Substitutions in a minibinder against an ABM domain-containing protein

Target, an ABM domain-containing protein: MTKTLYAEFTVKPGSEARVAEMMRELTEQVRREPGNQLFLPYTRESNPREYFVFEVYRDEAAFQEHITADYGARFNGELADHIEEDGSVLTWLQPVH

Starting minibinder: SSEEVRKIAKKIYEEAIEKNNKVSLFIAINGLVKLSRKSNKEEKKIVKEFFEELIKRFEEKFNLKKLPYLNFLIKELTKILSQ

Structure prediction before any mutation:
Amino acid sequence: MTKTLYAEFTVKPGSEARVAEMMRELTEQVRREPGNQLFLPYTRESNPREYFVFEVYRDEAAFQEHITADYGARFNGELADHIEEDGSVLTWLQPVH
Amino acid sequence: SSEEVRKIAKKIYEEAIEKNNKVSLFIAINGLVKLSRKSNKEEKKIVKEFFEELIKRFEEKFNLKKLPYLNFLIKELTKILSQ
């Protein structure tokens, strides 16, 4: 069964350029994962410091590969210094049909 | 072998304790999961012992219960190690 989620966080003032660079690099790496089907980062039009990242993985094993990647650990470790939250706020989704 | 797995797991654990930060914790957890995937049933028990001790040490230092994101990641990776 596919694993679908979105991640949200709010970038601190002054960290906008650094986080954008970090996200670009992460996106390249995540999209190379054989099990990643979608990795779509956005900011809200109303506040470009508010990130929303839509993610789809083929199955539970694919998601497990994703969360055990070292580039993800480095990203999340640095991200904590640049956002209001302690890390990404994750919400699981299920298809309506 | 079990001896080799214990050596590797111990090294991963010790490096995380030495660096003593959130990034090193996640890298260590990732390393232990990868080791467990290459390990037989008895070896997986050894890896799980080091994982549990690692989490215990970092819970004392970082009060992980007050860090919802880190708690989420630990819970997800614990499921992997219990398979």

All structures and binding effects described here are computed predictions, and none is an experimental measurement.

1. V23L, in helix 2 of the binder, is predicted to be deleterious relative to the starting design. Leucine keeps the position hydrophobic and lengthens the side chain. Neither sequence can be placed reliably on the target, so there are no contacts to explain the loss.

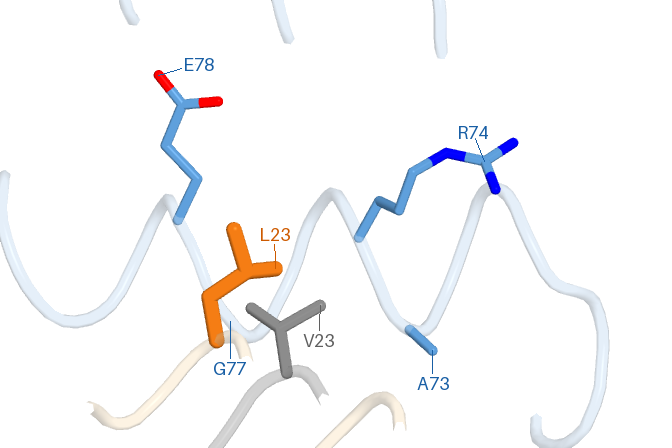
V23L, with the old side chain in gray, the new one in orange and target residues Ala73, Arg74, Gly77 and Glu78 in blue. Here and below, any dashes link polar atoms that lie close in one sampled model; the description keeps to bonds found in a majority of the models.

2. With V23Q, again made in the starting design, predicted affinity decreases. A flexible, polar amide replaces the compact valine, and the binding mode remains undefined. Since leucine also fares worse, polarity alone is unlikely to be the cause.

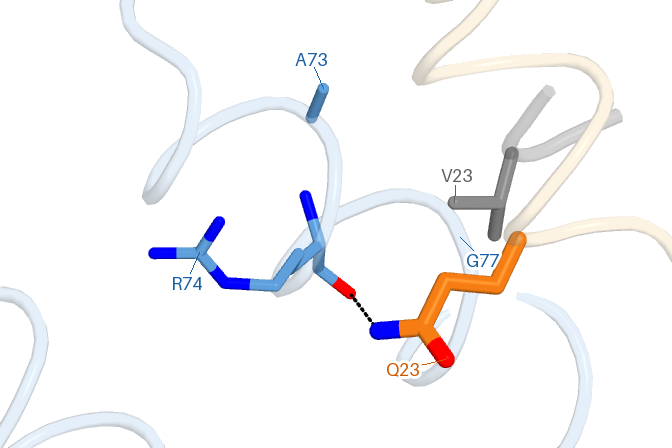
V23Q, with target residues Ala73, Arg74 and Gly77.

3. The double mutant V23Y/F72W is predicted to be deleterious. It enlarges side chains in binder helices 2 and 4 and yields no dependable model of the complex. The result fits a preference for a small residue at position 23, but the tryptophan could equally be responsible.

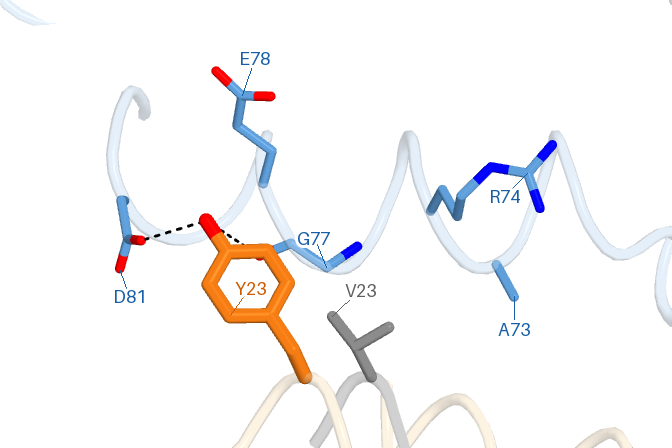
V23Y, with target residues Ala73, Arg74, Gly77, Glu78 and Asp81.

4. L77N and I80L together leave predicted affinity about the same. Both lie in binder helix 4, where the first makes a hydrophobic position polar and the second moves a side-chain branch point. The binder's placement is still uncertain, and neither substitution is kept.

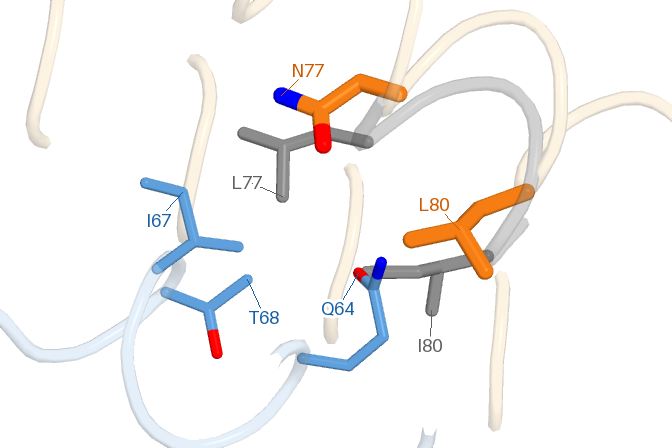
L77N and I80L, with target residues Gln64, Ile67 and Thr68.

5. Predicted affinity decreases for N30W/L67N. This mutant adds a bulky indole to binder helix 2 and removes a hydrophobic side chain from the loop before helix 4. The complex is too uncertain to interpret, and the loss cannot be assigned to either substitution.

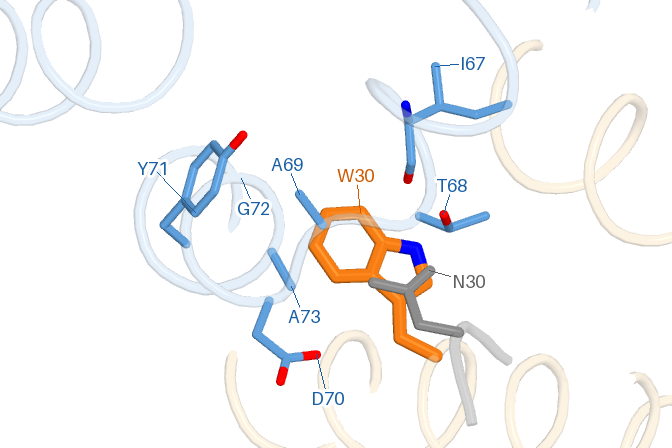
N30W, with the target segment from Ile67 to Ala73.

6. I80L alone is predicted to be neutral. The exchange preserves size and hydrophobicity, and still gives no defined binding mode. Comparison with mutant 4 suggests that L77N also has little effect in this background. The starting sequence remains the best design so far.

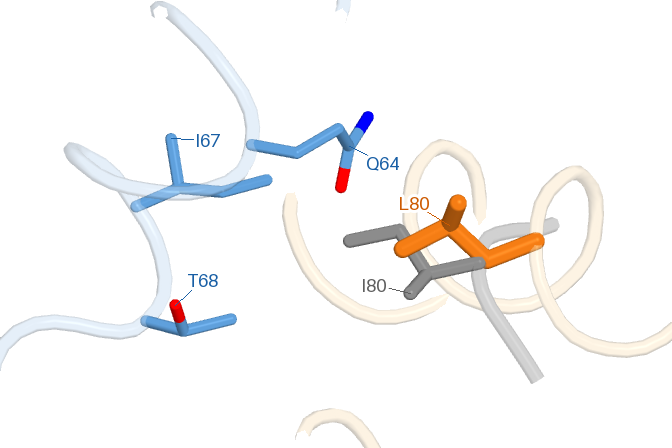
I80L, with target residues Gln64, Ile67 and Thr68.

7. The binder loop substitution P68N makes no appreciable difference to predicted affinity. Asparagine allows more backbone freedom than proline and can form hydrogen bonds, but the binder's position stays unresolved. Tolerance in so poorly defined a complex says little about what the site prefers, and proline is retained.

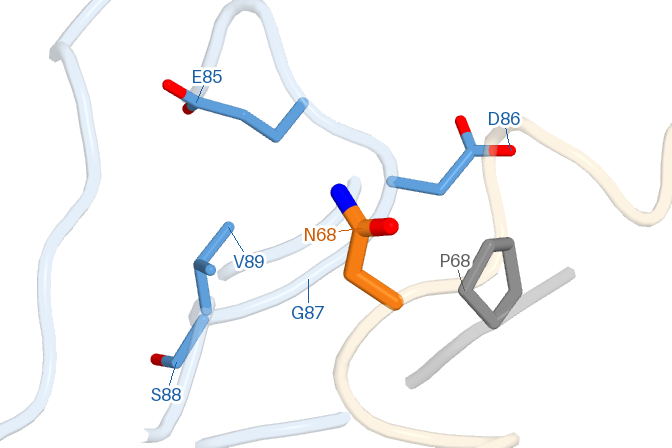
P68N, with the target segment from Glu85 to Val89.

8. With F72L, in binder helix 4, predicted affinity increases greatly. The binder now adopts a well-defined position, in which its Leu72 makes only glancing contact with target Ile67 and Leu90. Such light contact does not account for the size of the gain. One possibility is that the rigid phenyl ring obstructs the approach to this hydrophobic patch, whereas the smaller leucine lets neighbouring binder residues reach the target. This mutant becomes the best design so far.

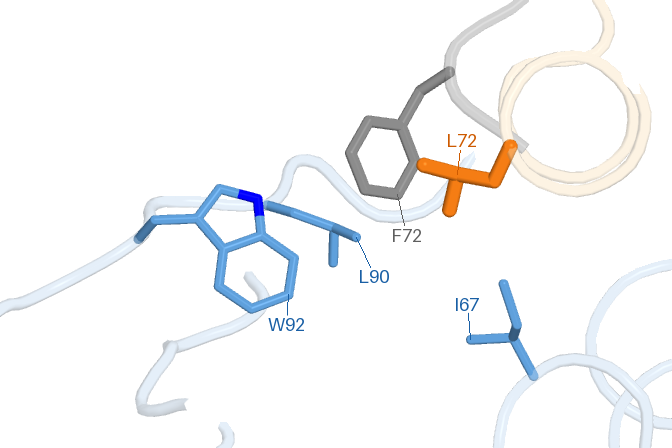
F72L, with target residues Ile67, Leu90 and Trp92.

9. Adding F26T and P68A to the F72L design is predicted to be strongly deleterious. Before the change, binder Phe26 rests against Ala73, Asn76 and Gly77 of a target helix, and binder Pro68 lies against target Asp86 and Gly87. Afterwards the complex can no longer be modelled reliably. Alanine and glycine leave a shallow surface that a phenyl ring probably covers better than threonine, and losing proline may loosen the binder loop. Either effect could dominate.

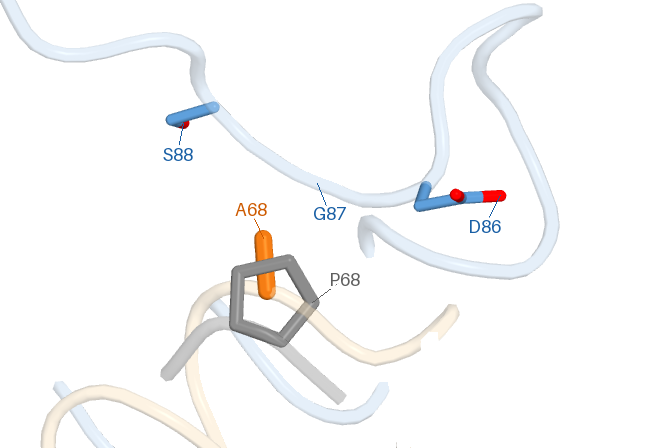
P68A, with target residues Asp86, Gly87 and Ser88.

10. Predicted affinity decreases sharply when Y69F is made in the F72L design. Tyr69, in the binder loop, contacts target Ile67, Ala73 and Asn76 and forms a hydrogen bond to the Ile67 backbone. Phenylalanine lacks only the hydroxyl, yet the mutant has no defined binding mode. This suggests that the hydroxyl helps fix the loop against the target backbone, which the ring cannot do alone.

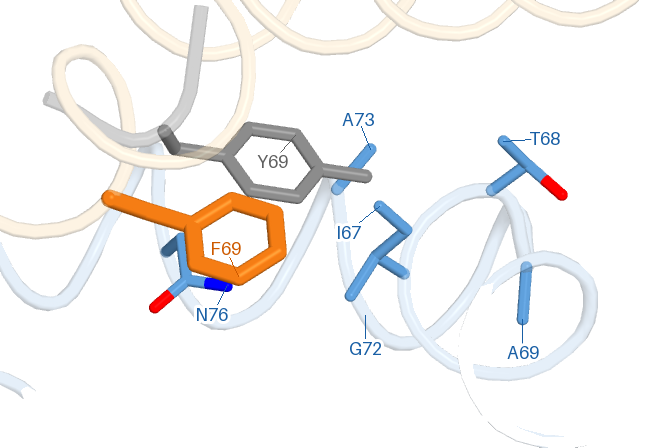
Y69F, with target residues including Ile67, Ala73 and Asn76.

11. Y69V combined with E76T is predicted to be strongly deleterious. Binder Val69 touches target Asn76 and Leu90 but loses the tyrosine's hydrogen bond and its contacts with Ile67 and Ala73. In helix 4, binder Thr76 removes a negative charge near target Glu60 and adds a hydrogen bond to target Gln64. Other contacts shift, with binder Leu72 reaching target Phe63 and binder Pro68 leaving target Asp86. Because the changes at position 76 look favorable, and in view of mutant 10, loss of the tyrosine is the likelier cause.

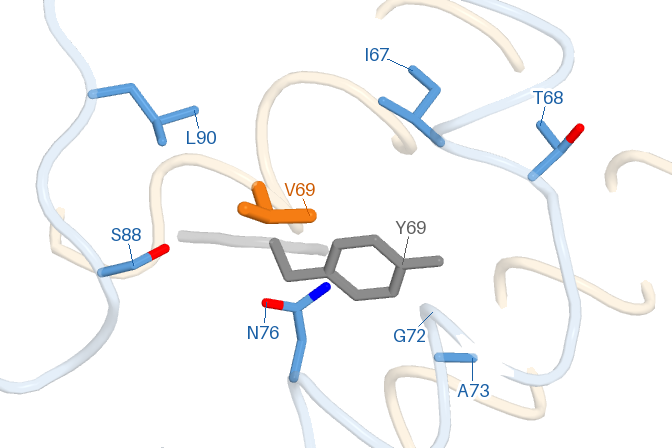
Y69V, with target residues including Ile67, Ala73, Asn76 and Leu90.

12. For Y69M/E76S, predicted affinity falls far below that of the F72L design. Binder Met69 lies against target Ile67, Asn76 and Leu90 without replacing the backbone hydrogen bond. Binder Ser76 removes the like charge near target Glu60 and bonds to Gln64, while binder Asn30 gains a hydrogen bond to target Asp70. Binder Ile27 and Pro68 lose contact with target Asp70 and Asp86, respectively. A long hydrophobic side chain thus seems a poor replacement for tyrosine, although a cost from E76S is not excluded.

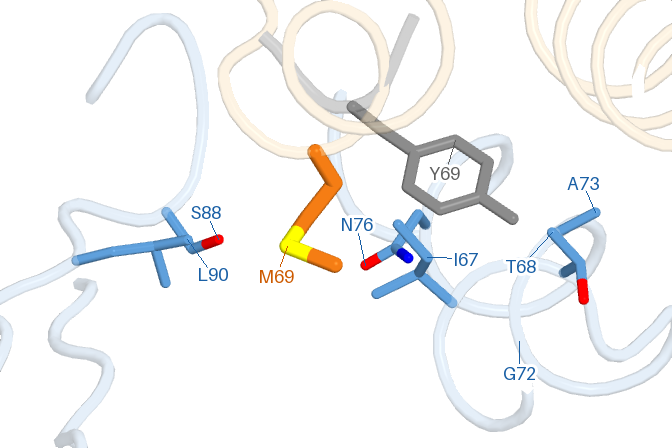
Y69M, with target residues including Ile67, Asn76, Ser88 and Leu90.

13. N30V, in binder helix 2, is predicted to be beneficial. Asn30 touches target Thr68 and hydrogen-bonds to its backbone, whereas valine keeps only the packing. Binder Arg37 gains a hydrogen bond to Thr68, and target Ala73 gains contact with binder Ile27 and a backbone bond with binder Tyr69. In exchange, binder Lys34 and Leu73 disengage from target Thr68 and Ile67, respectively. A compact nonpolar side chain may seat the helix better over the threonine, enough to outweigh the lost bonds. N30V/F72L is now the best design so far.

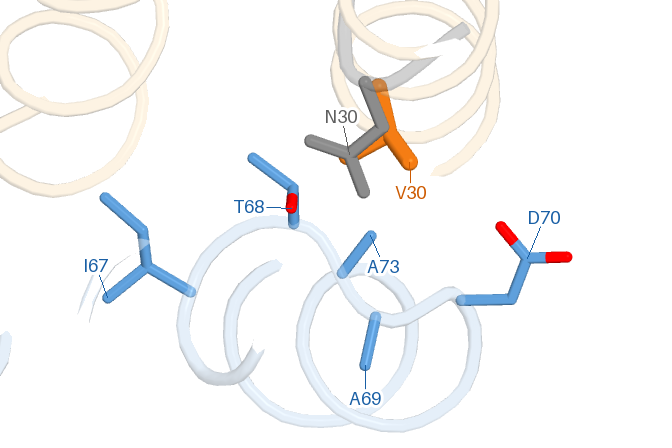
N30V, with target residues Ile67, Thr68, Ala69, Asp70 and Ala73.

14. Introducing V30K and Y69W into that design causes a large decrease in predicted affinity. Binder Val30 had rested on target Thr68, and binder Tyr69 had bonded to the backbone of target Ile67 and Ala73, but the mutant has no reliable placement. Lysine may be too long and polar for the first site, and tryptophan is bulkier than tyrosine and lacks its hydroxyl. Their contributions cannot be separated.

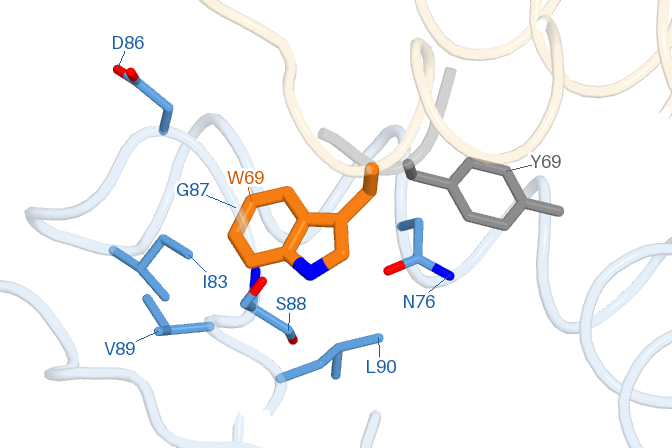
Y69W laid onto the earlier design's pose, with target residues including Asn76, Ile83, Ser88, Val89 and Leu90.

15. R37Y is predicted to be deleterious relative to N30V/F72L. Arg37, in binder helix 2, forms a salt bridge with target Glu65 and a hydrogen bond with Thr68. Tyrosine makes neither and only grazes target Gln64. Binder Leu73 regains contact with target Ile67, but this apparently does not compensate for removing a long, positively charged hydrogen-bond donor from a polar stretch of the target helix.

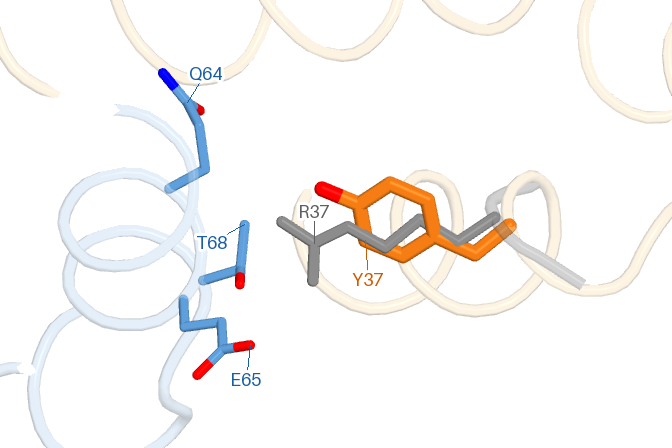
R37Y, with target residues Gln64, Glu65 and Thr68.

16. Predicted affinity increases when N63D and K75E are added to N30V/F72L. Neither binder position, in the loop and helix 4 respectively, makes persistent contact with the target before or after. Elsewhere, binder Lys34 regains its packing and backbone hydrogen bond at target Thr68. Binder Arg37 trades its salt bridge with target Glu65 for a hydrogen bond to Gln64, and binder Ile27 leaves target Asp70 and Ala73. These shifts do not clearly explain the gain, which may arise indirectly from the binder's more negative charge. Neither substitution is tested alone, and both are carried forward in the best design so far.

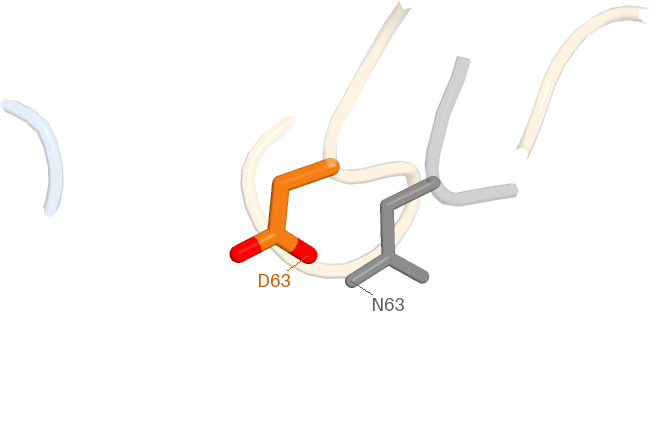
N63D, with no target residue close enough to be drawn.

17. F26M, made in this four-substitution design, is predicted to be strongly deleterious. Binder Phe26 spans target Ala73, Asn76 and Gly77, whereas methionine reaches only Ala73. The binder loop also shifts, with Pro68 leaving target Ile83 and Tyr69 moving from target Ala7 to Ile67, and binder Arg37 returns from target Gln64 to Glu65. A broad, rigid ring probably suits this shallow helical surface better than a flexible chain, and may help align the rest of the interface. This reading also fits mutant 9.

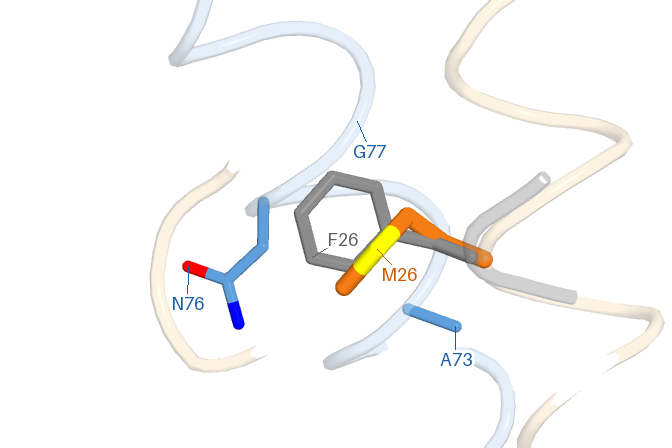
F26M, with target residues Ala73, Asn76 and Gly77.

The best design overall is mutant 16, which carries N30V, N63D, F72L and K75E. It has a confidently modelled interface and far higher predicted affinity than the starting design.

Final sequence: SSEEVRKIAKKIYEEAIEKNNKVSLFIAIVGLVKLSRKSNKEEKKIVKEFFEELIKRFEEKFDLKKLPYLNLLIEELTKILSQ

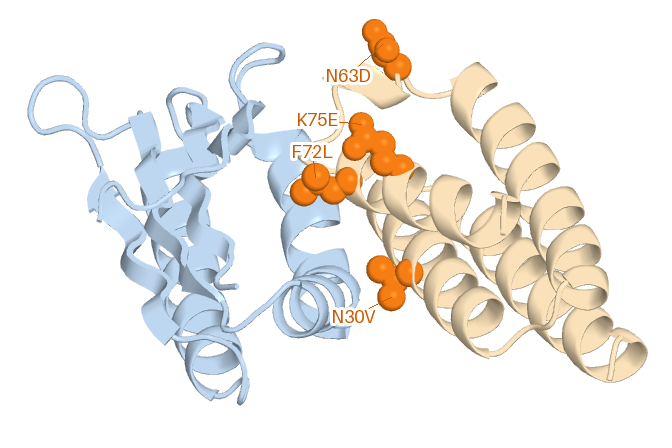
The final complex, with the target in pale blue, the binder in pale orange and side chains that differ from the start as orange spheres.

The predictions favor a binder whose helix 2 lies along the target's helical surface from Gln64 to Asp81. They favor phenylalanine at binder position 26, over target Ala73, Asn76 and Gly77, and a compact nonpolar residue such as valine at position 30, against target Thr68. Binder Val23 meets target Arg74 and Gly77 and is preferred to longer side chains, though these are tested only in the starting background. Basic residues flank this packing. Binder Arg37 hydrogen-bonds to target Gln64 and Thr68, while binder Lys22, Lys34 and, in the loop, Lys66 pair with target Asp81, Asp70 and Glu85, respectively. The contribution of these lysines is untested.

In the binder loop, the predictions favor tyrosine at position 69, since every mutant that replaces it fares far worse. In the final model it lies against target Ala7, Ser88, Val89 and Leu90 and bonds to the backbone of Glu8 and Val89, with binder Pro68 against target Asn76, Leu79, Ala80 and Ile83. These partners differ from those in earlier models, so the preference for tyrosine is better supported than its exact placement. In binder helix 4, leucine is favored at position 72, beside target Leu90, and the acidic pair Asp63 and Glu75 is favored outside the contact surface. The changes to avoid, by these predictions, are a bulky aromatic residue at binder position 72 and the loss of the Phe26 ring, the Tyr69 hydroxyl or the polar contacts of Arg37.